Engineer: The target is Exportin-4 from Arabidopsis thaliana: MYIQINSNPVAAEATILSLHQSPQPYKACRYILENSQVANARFQAAAAIRKSAIREWSFLATDDKGGLISFCLGYVMQHANSSEGYVLSKVSSVAAQLA

The starting nanobody, numbered sequentially along its chain, is: QVQLQESGGGLVQAGGSLRLSCAASGSILFVNAMGWYRQAPGKEREFVAGILFGGSTDYADSVKGRFTISRDNAKNTVYLQMNSLKPEDTAVYYCAVSSNFLNNNVRELLAGANYWGQGTQVTVSS

Predicted starting complex, target first:
């Protein structure tokens, strides 16, 4: 499932839509953000993380909250020179929304 | 909270092999670096090996070529395959975990780890 997202935009889009409905999208979306060659798939993975984190924030363990914020900041720092500004903006909005 | 359970330690003759395991549980949605430190009696705790979520590894010079670290991200479990064991490998081996993503240096991340196992004894007899 994740592997198709790396190279097939149509399959990636369908898979991402299912992730937005997932109660625990974090591991799959981390994989997509780190590995997918499809920018829209990475954007939608960031959006899915944001949606899930907003929905569940009061139920997340403190360590998972810190890990999520750290992941988002680390991703932005690692990809600061990327031409994909809209992906970076969405990832950084996760940390900003939850701070 | 992250809880760490080590297993696989024991007594082995020099030249032998052991495989250590460490399973992480609890607040594990964003575990990044996992790895191993060891401490022999009267010595400081020292880095042995570490691995990032994405698979990047680092090893202490004293174990390169003999030890192999790996992980199963689905189980949040890290493994240390220890081959060609020597008496100087005798120590308590500690699992360490970091949920920090602010750099990609596995050794630096684990040096700041807030989660440590209770340790498992490895004894290599000559």
């Amino acid at each position: 499932m994740y592997i198709q997202i790396n190279s097939n935009p149509v399959a990636a889009e369908a898979t991402i839509l299912s992730l937005h409905q997932s109660p625990q999208p974090y591991k799959a979306c981390r994989y997509i953000l780190e590995n997918s060659q499809v920018a829209n798939a990475r954007f939608q993975a960031a959006a899915a993380i944001r949606k899930s984190a907003i929905r569940e924030w009061s139920f997340l363990a403190t360590d998972d909250k810190g890990g999520l914020i750290s992941f988002c900041l680390g991703y932005v720092m690692q990809h600061a020179n990327s031409s994909e500004g809209y992906v970076l903006s969405k990832v950084s909005s996760v940390a900003a929304q939850l701070a | 909270q992250v809880q760490l359970q080590e297993s696989g330690g024991g007594l082995v003759q020099a030249g032998g092999s052991l495989r250590l395991s460490c399973a992480a549980s609890g607040s594990i949605l964003f575990v990044n670096a996992m790895g191993w430190y060891r401490q022999a009696p009267g010595k400081e705790r020292e880095f042995v090996a570490g691995i990032l979520f994405g698979g990047s590894t680092d090893y202490a010079d004293s174990v390169k070529g003999r030890f192999t670290i790996s992980r199963d991200n689905a189980k949040n479990t890290v493994y240390l395959q220890m081959n060609s064991l020597k008496p100087e490998d005798t120590a308590v081996y500690y699992c360490a975990v970091s949920s920090n993503f602010l750099n990609n240096n596995v050794r630096e991340l684990l040096a700041g780890a807030n989660y440590w196992g209770q340790g498992t004894q490895v004894t290599v007899s000559s």

Analyst: Every structure and every effect on binding here is a computational prediction, not a measurement.

Engineer: The first round is F53→L with N100→E. In CDR2, binder F53 rests against target R30 and E34; in CDR3, binder N100 grazes target S70. Do these swaps weaken binding?

Analyst: Yes, predicted binding falls sharply, with no reliable placement on the target. Losing the aromatic ring or adding a negative charge could be responsible. The starting design remains the parent sequence.

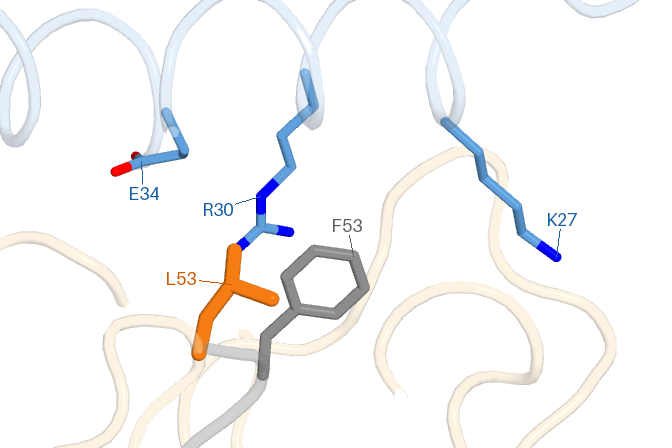
F53→L beside target K27, R30 and E34, with the old side chain gray, the new one orange and target residues blue. Here and below, any dashes link polar atoms that lie close in one sampled model; a bond that most other predictions lack is treated as absent in the text.

Engineer: How does N100→E, L102→N and N114→D, all in CDR3, stack up against the parent sequence? Binder N100 grazes target S70, binder L102 meets target L73, and binder N114 has no lasting contact.

Analyst: Far behind on predicted binding, with no dependable bound structure. Trading a hydrophobic contact for a polar amide may hurt, as may the added acids.

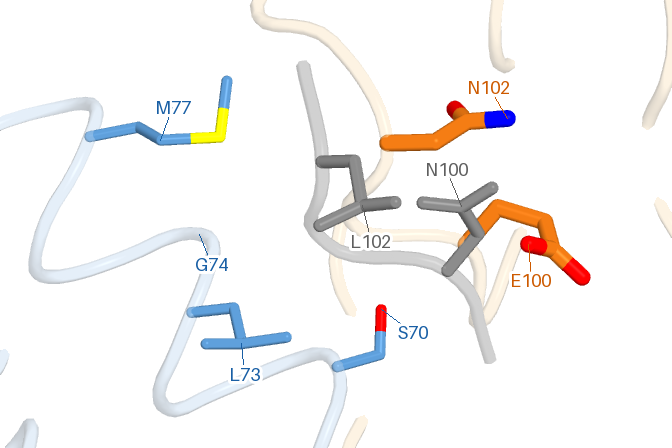
L102→N and N100→E near target S70, L73 and M77.

Engineer: Do S27→T and F30→Y in CDR1 tend to improve or spoil binding? Binder S27 touches target D63, while binder F30 nestles among target Y26, R30, D64, G67, L68 and F71.

Analyst: They are predicted to spoil it badly, leaving the docking uncertain. That largely hydrophobic pocket may not accommodate tyrosine's hydroxyl, though threonine could contribute.

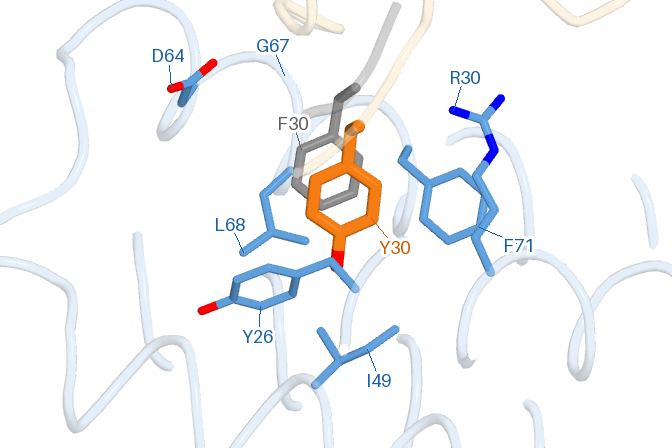
F30→Y among target Y26, R30, D64, L68 and F71.

Engineer: Can I order S27→A, L29→V and N104→D without losing binding? The serine touches target D63 and the asparagine brushes target Q78. Binder L29, in CDR1, lies against target Y26 and D64, with backbone hydrogen bonds to target R30 and D64.

Analyst: No, expect a steep drop. No convincing complex emerges. Shorter, beta-branched valine might disturb the loop, but its effect isn't isolated.

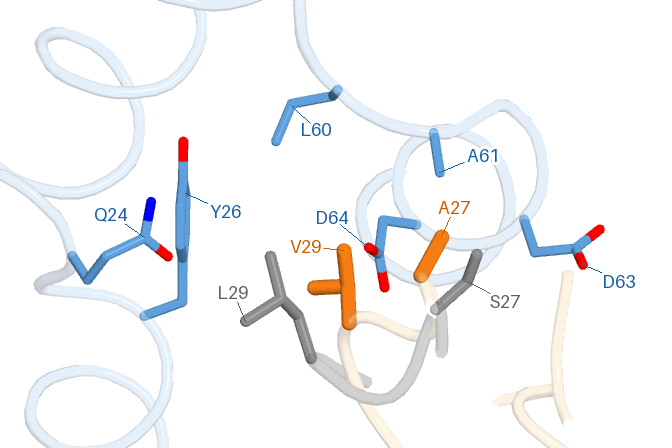
L29→V and S27→A, overlaid on the parent's pose, near target Y26, D63 and D64.

Engineer: Does L29→Q with S99→Y weaken binding? The leucine lies against target Y26 and D64, and the serine, in CDR3, skims target G67 and S70.

Analyst: No, it strengthens predicted binding, and this becomes the parent sequence. Binder Q29 keeps leucine's contacts and adds a hydrogen bond to target Q24, while binder Y99 leans on target D63. Binder F30 also gains a backbone hydrogen bond to target D64. Either swap could help, since both offer reach and polarity at a polar surface.

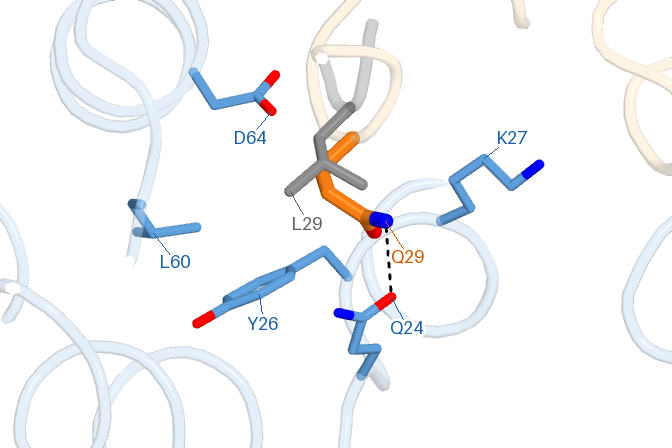
L29→Q beside target Q24, Y26 and D64.

Engineer: How does F53→H with Y99→I compare? Binder F53 now lies against target K27, R30 and Y31, and binder Y99 against target D63.

Analyst: Far behind the parent sequence in the predictions, without a settled orientation. Histidine is smaller and more polar than phenylalanine, and isoleucine lacks a ring, so either site may lose packing.

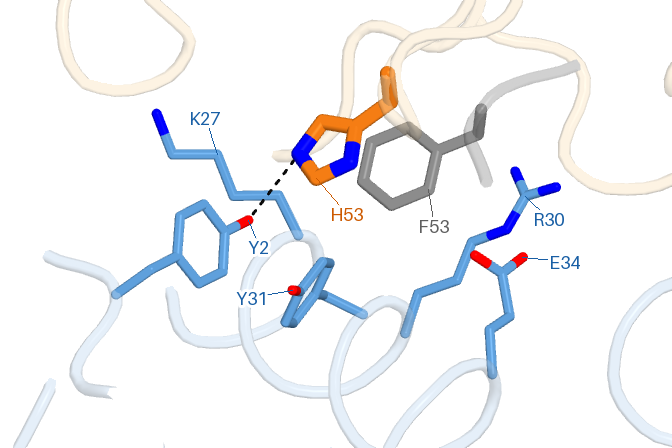
F53→H near target K27, R30 and Y31.

Engineer: Would I28→T and F101→R improve or spoil things? Binder I28, in CDR1, grazes target K27 and D64. Binder F101, in CDR3, contacts target R30, G67, S70 and F71, with a backbone hydrogen bond to that serine.

Analyst: They improve modelled binding, and both join the parent sequence. Binder R101 retains the bond to target S70 and the packing against F71, adding a salt bridge to target E34 and a hydrogen bond to Q78. Binder G54 gains a backbone hydrogen bond to target N35, though binder F30 loses target F71. The threonine still only grazes, so arginine's long stem and charged tip are the likelier explanation, although untested alone.

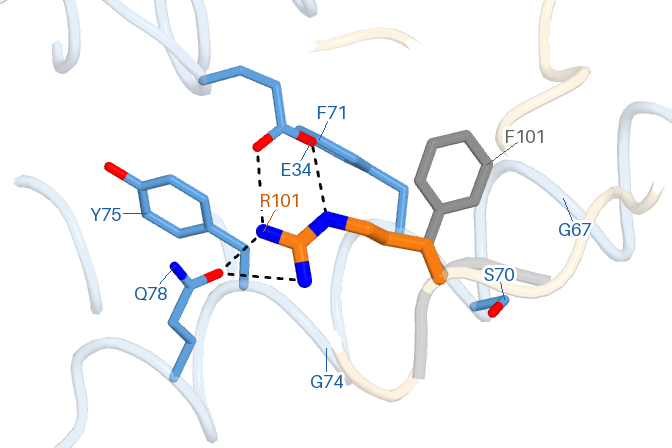
F101→R among target E34, S70, F71 and Q78.

Engineer: Can I safely order T28→I with Y99→F? The threonine skims target K27 and D64; the tyrosine rests on target D63 and G67.

Analyst: Yes, binding is expected to hold about steady, though the parent sequence stays. The isoleucine brushes target D64. Binder F99 contacts target D63 and D64 and makes a backbone hydrogen bond to S70, suggesting tyrosine's hydroxyl is dispensable.

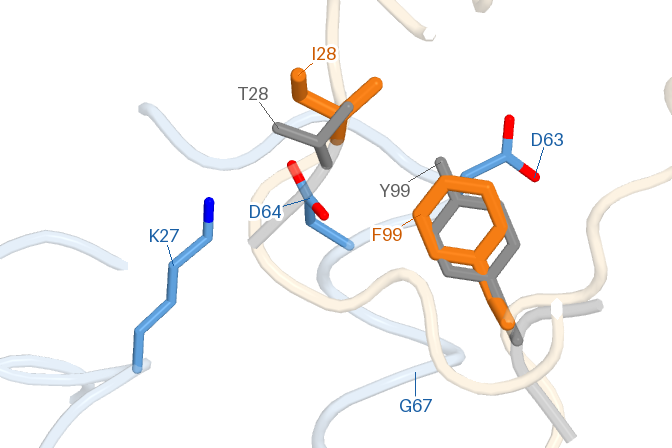
Y99→F and T28→I near target K27, D63, D64 and G67.

Engineer: Do F53→L, G54→P and L102→V weaken binding? The phenylalanine covers target K27, R30 and Y31, the glycine bonds to target N35, and the leucine now meets target M77.

Analyst: Yes, severely in the prediction, which finds no trustworthy arrangement. Proline restricts the backbone and lacks an amide hydrogen, so it may distort CDR2 just as the neighbouring ring is lost.

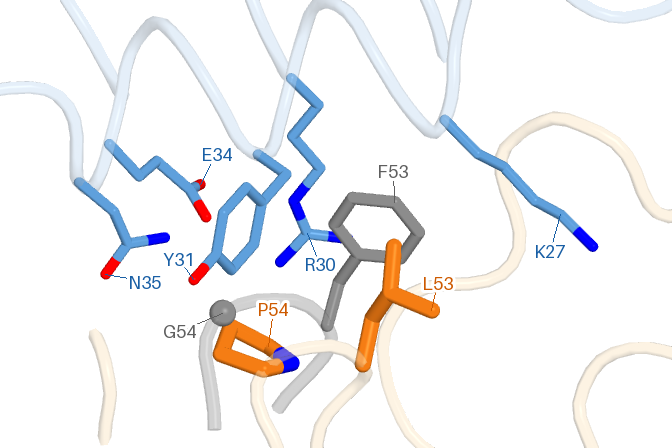
F53→L and G54→P beside target K27, R30, Y31 and N35.

Engineer: Where does F53→L and G54→P with L102→P stand, starting from those same contacts?

Analyst: Far behind the parent sequence on computed binding, again without clear docking. The shared CDR2 swaps are plausible causes, but both rounds also remove binder L102.

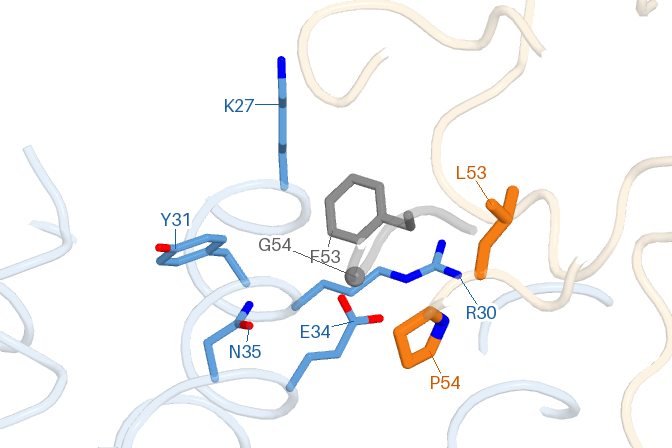
F53→L and G54→P near target R30, Y31, E34 and N35.

Engineer: Do S27→T, F53→Y and L102→R help or harm? The serine now skims target A61, D63 and D64, the phenylalanine covers target K27, R30 and Y31, and the leucine meets target M77.

Analyst: They greatly harm predicted binding, and the placement is unresolved. Keeping a ring at binder position 53 isn't enough here; its new hydroxyl or either accompanying swap may fit poorly.

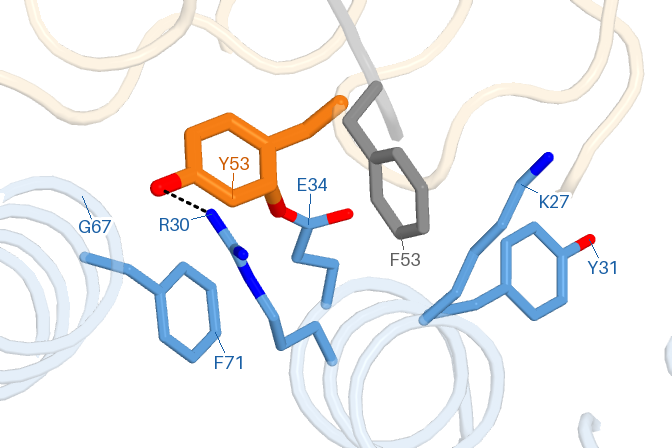
F53→Y beside target K27, R30, Y31 and E34.

Engineer: Can I order T28→K, F53→Y and Y99→R without worry? The threonine grazes target K27 and D64, the phenylalanine covers the same patch, and the tyrosine touches target D63 and G67.

Analyst: No, binding is expected to plunge, with no credible complex. Lysine might be repelled by target K27, or either aromatic site might lose its fit.

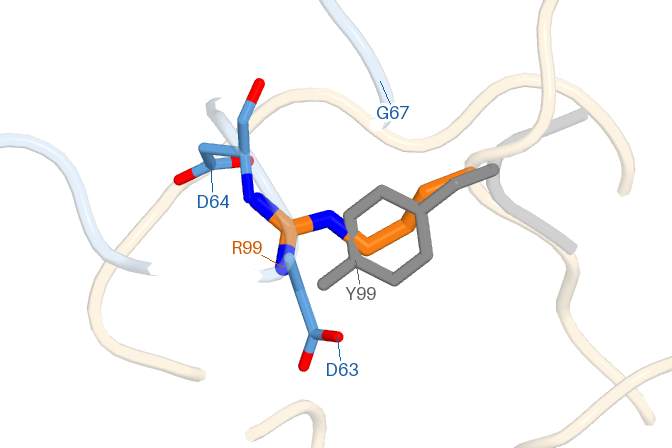
Y99→R, overlaid on the parent's pose, near target D63, D64 and G67.

Engineer: Do S27→K, G54→S and R101→S weaken binding? The serine skims target A61, D63 and D64, the glycine bonds to target N35, and the arginine engages target E34, S70, F71 and Q78.

Analyst: Yes, the predicted loss is large, and the binding geometry is unclear. Serine cannot replace arginine's salt bridge or reach, which may matter alongside the other swaps.

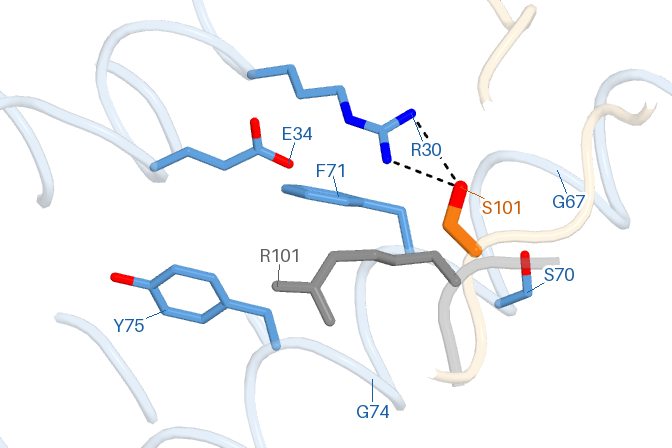
R101→S among target E34, S70 and F71.

Engineer: How does Y99→L with R101→K measure up? The tyrosine rests on target D63 and G67, and the arginine spans target E34, S70, F71 and Q78.

Analyst: Far behind the parent sequence on predicted binding. Yet leucine still touches target D63, and lysine keeps arginine's partners, including the salt bridge. Elsewhere, binder F30 and G54 lose backbone hydrogen bonds, and binder Y115 loses packing against target D63, while other packing appears. The local contacts don't explain so large a drop.

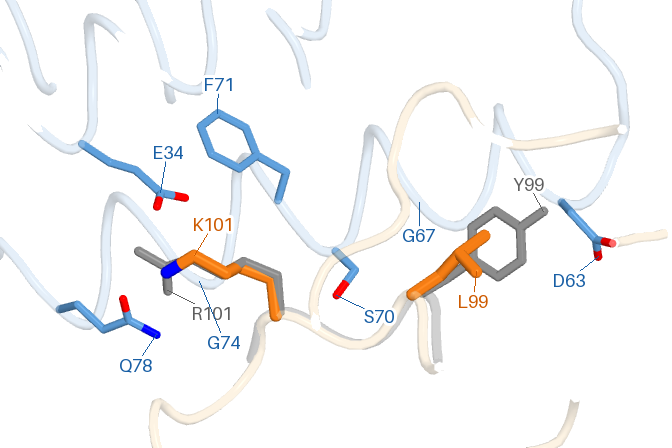
R101→K and Y99→L near target E34, D63, S70, F71 and Q78.

Engineer: Do N104→L, E108→L and A113→G in CDR3 tend to improve or spoil binding? The asparagine brushes target Q78; the others have no persistent contact.

Analyst: They improve predicted binding, and all enter the parent sequence. Binder L104 settles against target Q78, while binder Y99 gains a backbone hydrogen bond to target S70 and loses contact with G67. Leucine may pack better along glutamine's side chain. Binder L108 and G113 still lack steady contacts but could influence the loop's shape.

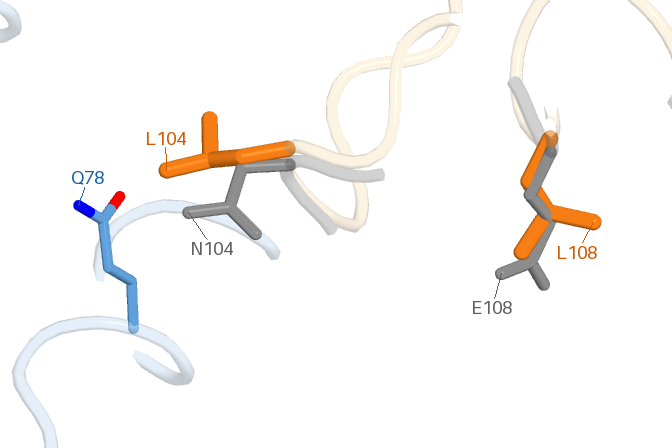
N104→L and E108→L with target Q78.

Engineer: Is it safe to order F30→Y, F53→L and L102→M? Binder F30 sits among target Y26, R30, D64, G67 and L68. Binder F53 covers target K27, R30 and Y31, and binder L102 now touches target S70.

Analyst: No, expect much weaker binding, with no reliable docking. Both phenylalanine swaps appear in earlier steep losses, suggesting a poor fit, though neither appears alone.

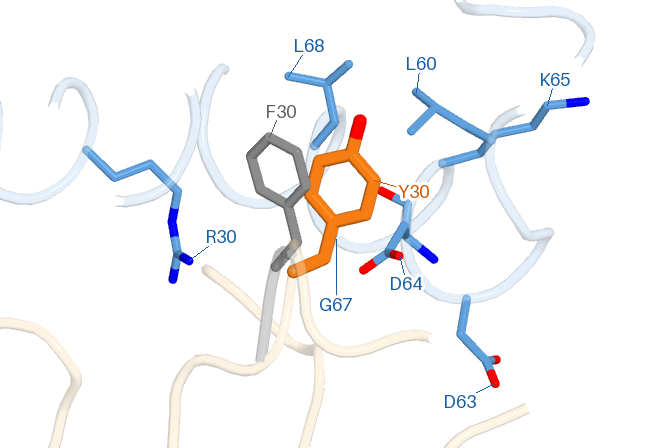
F30→Y, overlaid on the parent's pose, near target R30, D64, G67 and L68.

Engineer: Does F53→S with Y115→W weaken binding? The phenylalanine covers target K27, R30 and Y31, while binder Y115, in CDR3, touches and hydrogen-bonds to target D63.

Analyst: Yes, modelled binding drops heavily, leaving no well-defined complex. Serine gives up a broad packing surface and tryptophan lacks tyrosine's hydroxyl; either could be costly.

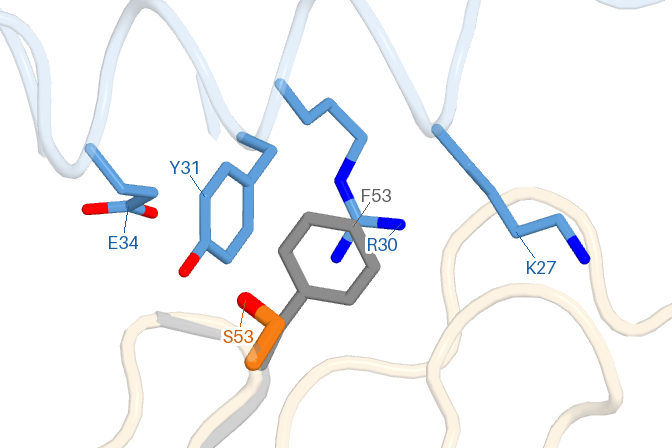
F53→S, overlaid on the parent's pose, beside target K27, R30 and Y31.

Engineer: Which design comes out best overall?

Analyst: The parent sequence carrying I28→T, L29→Q, S99→Y, F101→R, N104→L, E108→L and A113→G. It has a confidently modelled interface and is predicted to bind far better than the start: QVQLQESGGGLVQAGGSLRLSCAASGSTQFVNAMGWYRQAPGKEREFVAGILFGGSTDYADSVKGRFTISRDNAKNTVYLQMNSLKPEDTAVYYCAVSYNRLNLNVRLLLAGGNYWGQGTQVTVSS

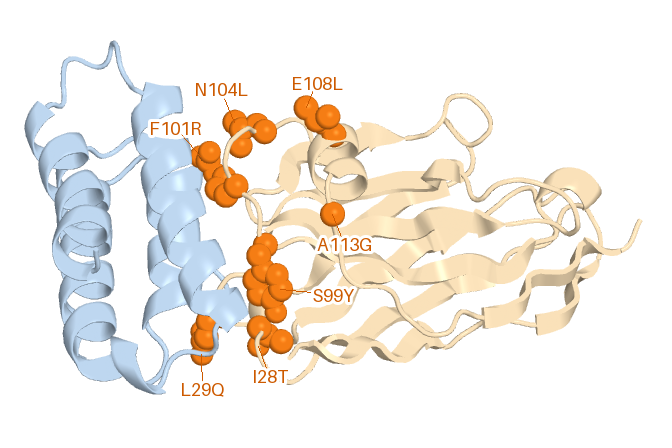
The final complex, with the target pale blue, the binder pale orange and side chains that differ from the start as orange spheres.

Engineer: What does this target want from a binder?

Analyst: The predictions favor phenylalanine at binder position 30, in the pocket around target Y26, G67 and L68, and at binder position 53, against target K27, R30 and Y31. Binder Q29, V31 and G54 support these with backbone hydrogen bonds, while framework residues bond to target K27.

In CDR3, they favor tyrosine or phenylalanine at 99 against target D63 and D64, and arginine at 101 reaching target E34, F71 and Q78. The best design also sets binder L104 against target Q78 and keeps binder Y115 bonded to target D63.

They argue against replacing binder F30, F53, G54 or L102, losing the ring at 99, substituting even lysine for R101, or adding acids to CDR3. Variants that change binder S27 also fare poorly. All these swaps come in combinations, so each individual warning remains an inference.